# Fitting a nanobody to an RNA 2',3'-cyclic phosphodiesterase

The surface this nanobody covers is a proline-rich patch of beta strands, bordered by loops and parts of helices. It belongs to an RNA 2',3'-cyclic phosphodiesterase from Pusillimonas.

Target sequence: MQQTTGRLFFALWPDDDVARRLADTQSPLEGGRKTHARDFHLTLAFLGVQPCENLPELRRVVEEIEFSALPLVLDRYGEFSRQKVVWAGISSVPEGLPQLRSRLLAMSALQRLSFRREAGFVPHVTLARKTHAPVSNFEPIPWRAARIALAESVGGEAVPRYRLLACRDA

Starting nanobody: EVQLVESGGGLVQPGRSLTLSCAASGFTISGYMMGWYRQAPGKQRELVAAILDDNTNYADSVKGRFTISRDNAKNSIYLQMNSLRPEDTALYYCAAFLGRRSYKIYWGQGTQVTVSS

This is the structural model for those sequences.
């Protein structure tokens, strides 16, 4: 019997206006591989490879999690230098954002899963890989973060690279 | 016409308090993200605080000292600034983020806060 698995994560997903503004921040980036405009997201929890048998319960997480819209402002470049990832960051993280992540990780559906649980939380939206952050920052992007999603990474040649399996607007 | 009018700035001594007000017209603030920014001489404009419904967002440099609030009946937001420091000296701007209605940021004219001995 062949088991079907997927690489899954929970994220806040931007609307089209925020996504277009994020794409504008990619213009000064030299080289590298730019994130496609339909793939911008802020990861809350990366689950890694999971059996597809878990999808019904994980979809219910999206429907049931206590969530209200968050006032995010993307306002700086950041870099994970070792991984060569450039991202859009948040200088002022609202308390509701780490609280949402904590509530998500505490839900029984996630507690029963095997995945790497990172101690730190650096909220970010990946802009490009294999490049470096510019010296100057970009015009702040206000983001009314109202969409939580369960998503799947479908592989390196696909565009868009991520498929939404469930989402809910606050 | 969307307009934002700030008031309440002035010259104060370190450790004192001020309250800034921003009256909005041309739209109803309920449901929209509103914020305060500041710009010191020779520096870029920076976020001080933002509010969306009951959720707030503060710059690390002001957290615990400043409080943003909203009064929907007066169509206004406020910034209570306590324990003021000389580095808080700046021109303070009200900002409105109307999302799909308009994706530009609406700015007021600014109100000056000067913290000096």

Numbering runs sequentially along each chain, without an antibody scheme. Every structure here is a computer model, and every binding effect is predicted from those models rather than measured. Each mutant edits the working design, meaning the best nanobody so far.

## 1. M33I

The binder's M33, in CDR1, rests against target P71 and P142. Against the working design, the M33I mutant wins on predicted affinity, and the edit is kept.

I33 holds on to P71 alone, while binder I105 moves from target P142 to P140. A shorter, stiffer hydrophobic side chain may settle more easily against the proline ring.

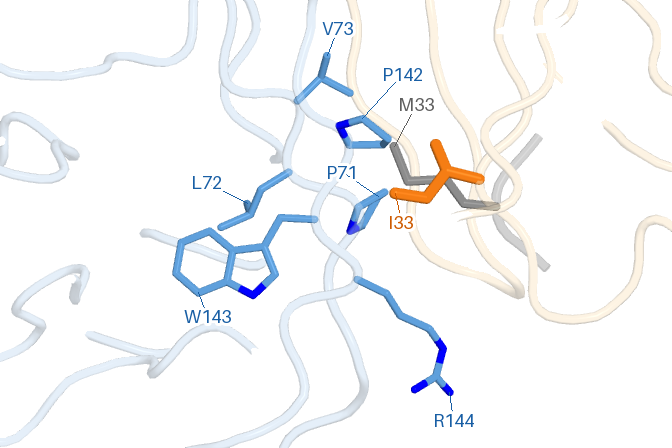
M33I near target P71 and P142, with the old side chain gray, the new one orange and target residues blue. The close-ups each come from a single predicted structure, whose polar contacts are dashed; the description keeps to bonds found in a majority of the models.

## 2. L52W

In CDR2, L52 lies against target A69, L70 and P71. Relative to the working design, L52W is predicted to make the nanobody a far poorer binder.

The mutant cannot be placed reliably on the target. Tryptophan is probably too bulky to sit along this strand, and leucine stays.

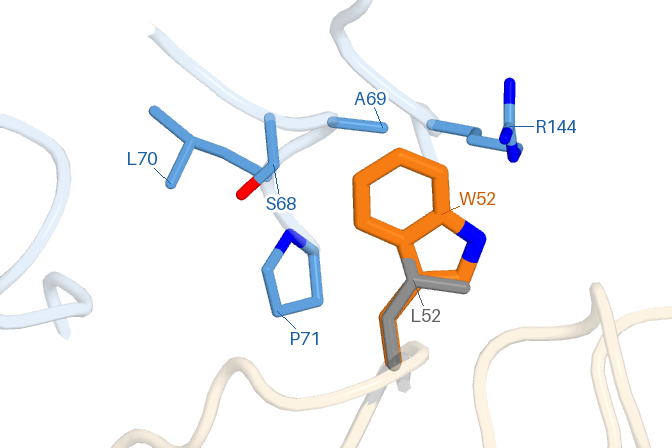
L52W, laid onto the earlier design's pose, beside target A69, L70 and P71.

## 3. Y32E

Y32, in CDR1, makes no lasting contact with the target. After Y32E, the nanobody is expected to bind about as before.

Glutamate finds no steady partner either, which likely explains why the added charge matters so little. Y32 remains.

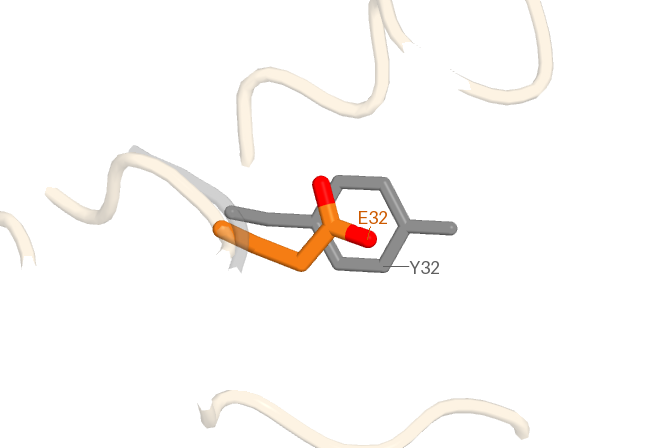
Y32E, with no target residue close enough to draw.

## 4. I105H

I105, in CDR3, touches target P140. Applied to the working design, I105H disfavors modelled binding and is dropped.

H105 meets target P142 instead, as does binder I33, while binder Y103 loses its contact with target D17 and its backbone hydrogen bond to R21. A polar ring may suit these prolines less well than isoleucine does, unsettling the loop.

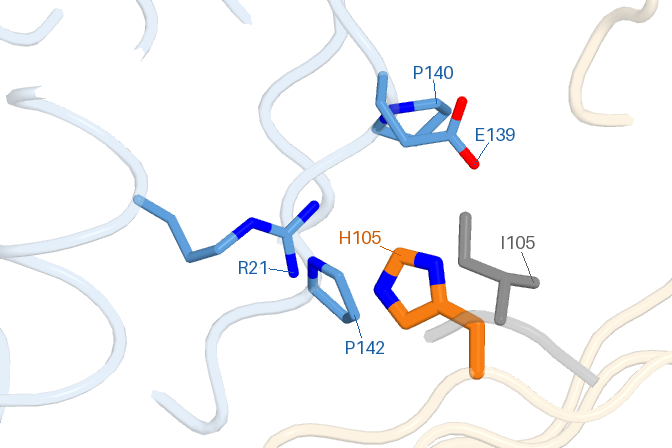
I105H near target R21, P140 and P142.

## 5. F97I

The ring of F97, also in CDR3, sits on target P142. As I read the prediction, F97I is a large loss for binding, so it is discarded.

No dependable pose emerges. Isoleucine branches close to the backbone and may lack the reach or shape to cover the proline.

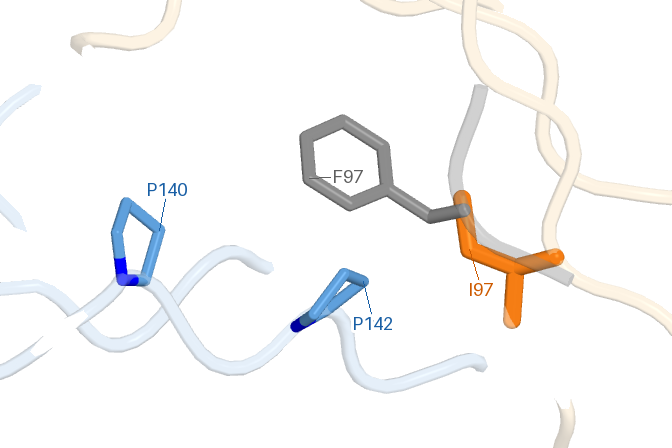
F97I beside target P140 and P142.

## 6. N57H

N57, in CDR2, hydrogen-bonds to the backbone of target P71 and S92 and nestles against S92 and P94. Against the working design, the N57H mutant loses heavily on computed affinity and is set aside.

H57 retains the S92 and P94 contacts but not the bond to P71. Binder N55 also loses its bond to target S68, and binder Y103 its contact with target D17. The larger ring plausibly crowds a tight spot and strains the surrounding interface.

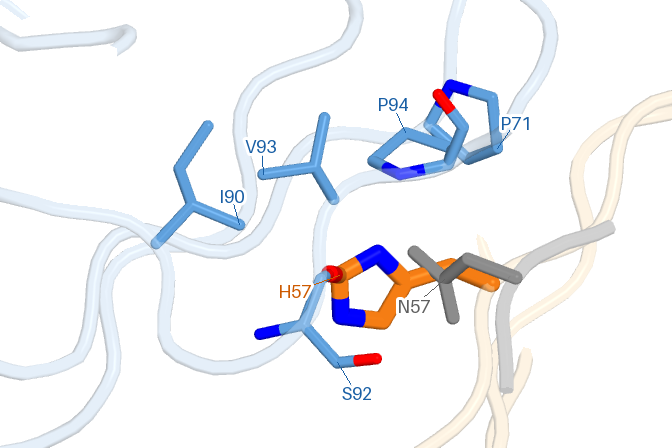
N57H among target P71, S92 and P94.

## 7. N57W

N57W puts tryptophan in place of the same asparagine, which bridges target P71 and S92. Relative to the working design, this makes the nanobody a poorer predicted binder, and the edit is not kept.

The pose shifts: W57 lies against target V73, D75 and P140, hydrogen-bonding to D75. Binder I33 gains target P142 and R144, but binder N55 and Y103 lose their hydrogen bonds, and binder R101 approaches the like-charged target R147. Tryptophan seems to find room only by displacing the nanobody.

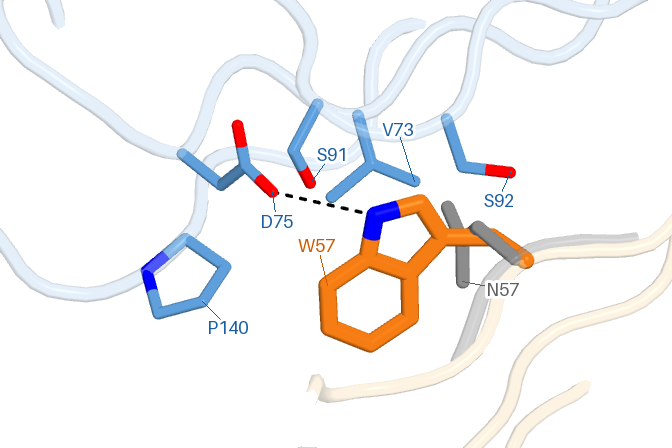
N57W near target V73, D75 and P140, with the old binder laid onto the new pose.

## 8. N55F

N55, in CDR2, hydrogen-bonds to target S68 and the backbone of A69, and touches P71. After N55F, the nanobody is predicted to bind far more loosely, so N55 stays.

The model yields no trustworthy pose. Phenylalanine is bulkier and its side chain cannot make those hydrogen bonds, either of which could be responsible.

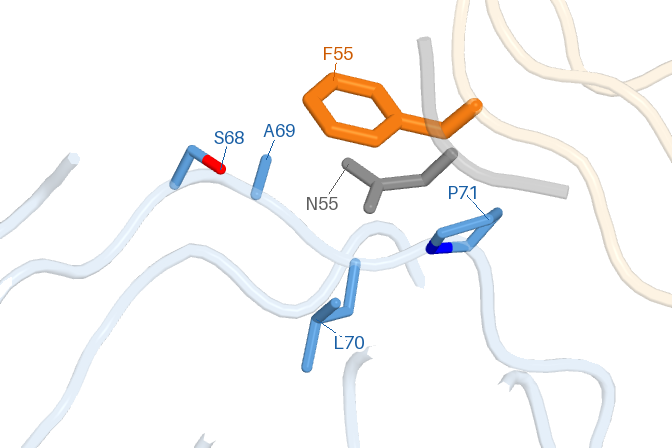
N55F beside target S68, A69 and P71.

## 9. N55E

N55E swaps that partner of target S68 and A69 for glutamate. Applied to the working design, it strongly disfavors predicted binding and is dropped.

Again the placement is uncertain. Glutamate is longer and charged, and its side chain cannot donate a hydrogen bond, suggesting that polarity alone cannot replace asparagine's short amide.

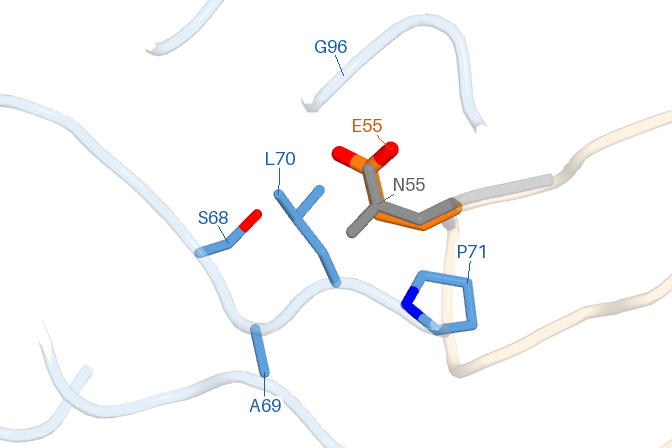
N55E near target S68, A69 and G96.

## 10. Y58F

Y58, in CDR2, only grazes target S92. The way I see it, Y58F is a non-event for computed binding.

F58 brushes S92 just as lightly, so the hydroxyl appears to contribute little. The working design keeps tyrosine.

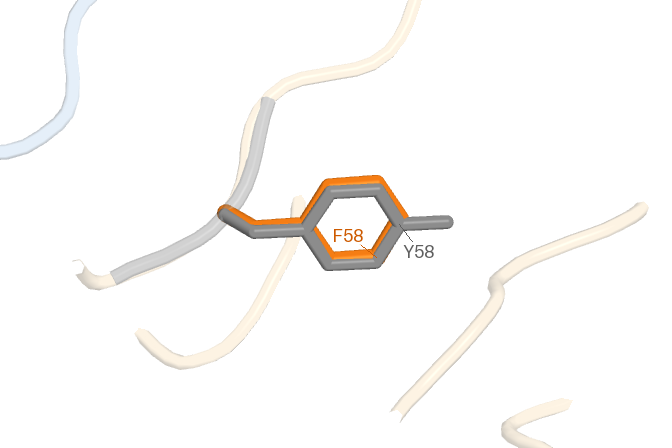
Y58F, with no target residue near enough to be shown.

## 11. F97Y

F97Y adds a hydroxyl to the CDR3 ring that covers target P142. Against the working design, this mutant wins on predicted affinity and takes its place.

Y97 still covers P142, while binder N57 loses its bond to the backbone of target S92. A polar tip may suit this location, but no new contact explains the gain.

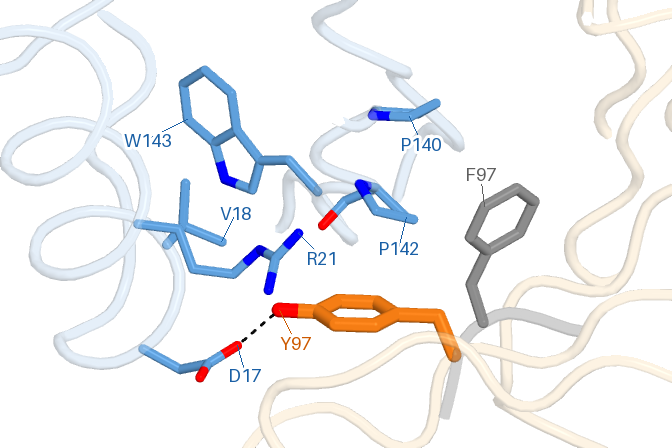
F97Y near target D17, R21 and P142.

## 12. N57A

Binder N57 now hydrogen-bonds to the backbone of target P71 and leans on S92 and P94. Relative to the working design, N57A makes the nanobody a far better binder in the model, and it is carried forward.

A57 gives up the hydrogen bond yet still touches S92 and P94. Since histidine and tryptophan both fare badly, an easy fit probably matters more here than that bond.

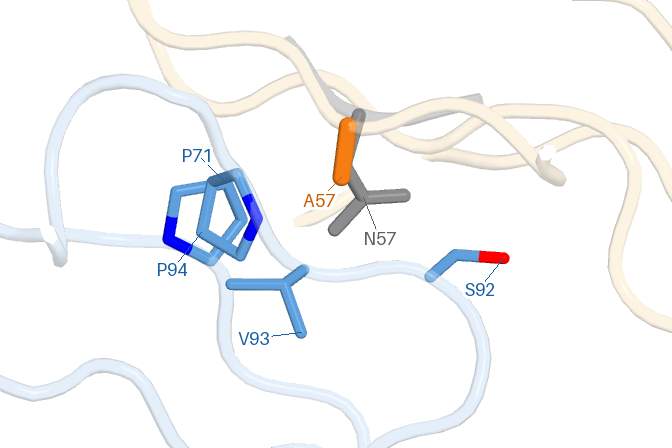
N57A among target P71, S92 and P94.

## 13. Y97Q

The binder's Y97 presents an aromatic ring to target P142. After Y97Q, the nanobody is expected to bind much as before, and tyrosine stays.

Q97 still reaches P142, though binder Y103 loses its bond to target R21 and binder I105 leaves target P140. Aromaticity appears optional, provided the side chain can lie against the proline.

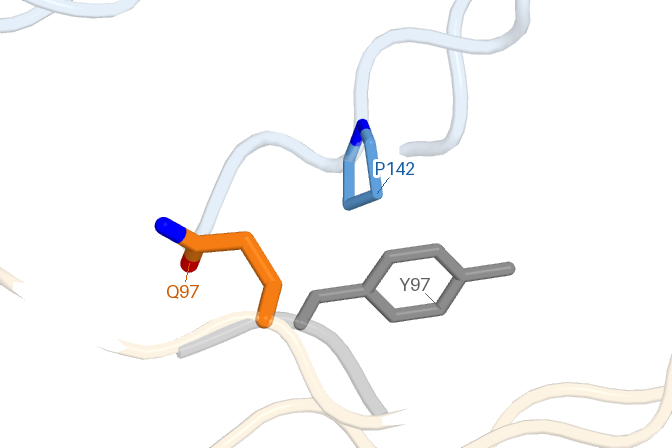
Y97Q beside target P142.

## 14. Y58T

Binder Y58 now skims target S92 and V93. Applied to the working design, Y58T is roughly neutral for predicted binding and is not adopted.

T58 has only a glancing contact with S92. Even the ring seems dispensable at this peripheral position.

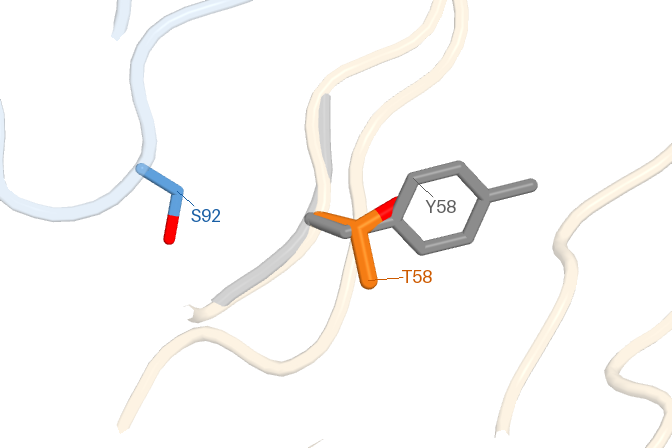
Y58T near target S92.

## 15. A59D

A59, in CDR2, hydrogen-bonds through its backbone to target S92. As I see it, A59D is a non-event for modelled binding, and alanine remains.

D59 makes the same bond, while binder I105 loses touch with target P140. The side chain probably matters little because the main chain supplies the contact.

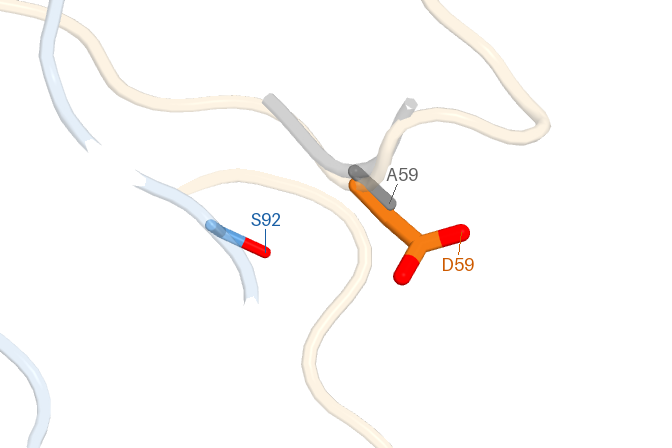
A59D beside target S92.

## What this target wants

The best design is M33I+N57A+F97Y. It has a confidently modelled interface and is predicted to bind far better than the starting nanobody.

Final sequence: EVQLVESGGGLVQPGRSLTLSCAASGFTISGYIMGWYRQAPGKQRELVAAILDDNTAYADSVKGRFTISRDNAKNSIYLQMNSLRPEDTALYYCAAYLGRRSYKIYWGQGTQVTVSS

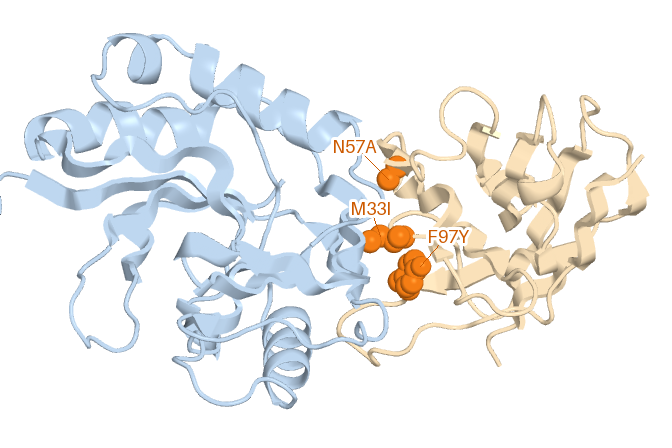
The final complex, with the target pale blue, the binder pale orange and the side chains of M33I+N57A+F97Y as orange spheres.

The predictions favor moderately sized hydrophobic side chains over the target's prolines. In the final model, binder I33 and L52 share target P71 and R144, and binder I105 spans target P140 and P142. Binder position 97 also covers P142, best as tyrosine or glutamine. Around these, framework residues Y37 and L47 meet target P140 and V73 respectively, and binder Y103 reaches target D17 and R21.

In CDR2, the predictions favor asparagine at 55, bonding to target S68 and A69, and a small alanine at 57, against target S92 and P94. Binder positions 32, 58 and 59 tolerate the edits tried without gaining from them. The models argue against large rings at 52 and 57, phenylalanine or glutamate at 55, isoleucine at 97 and histidine at 105.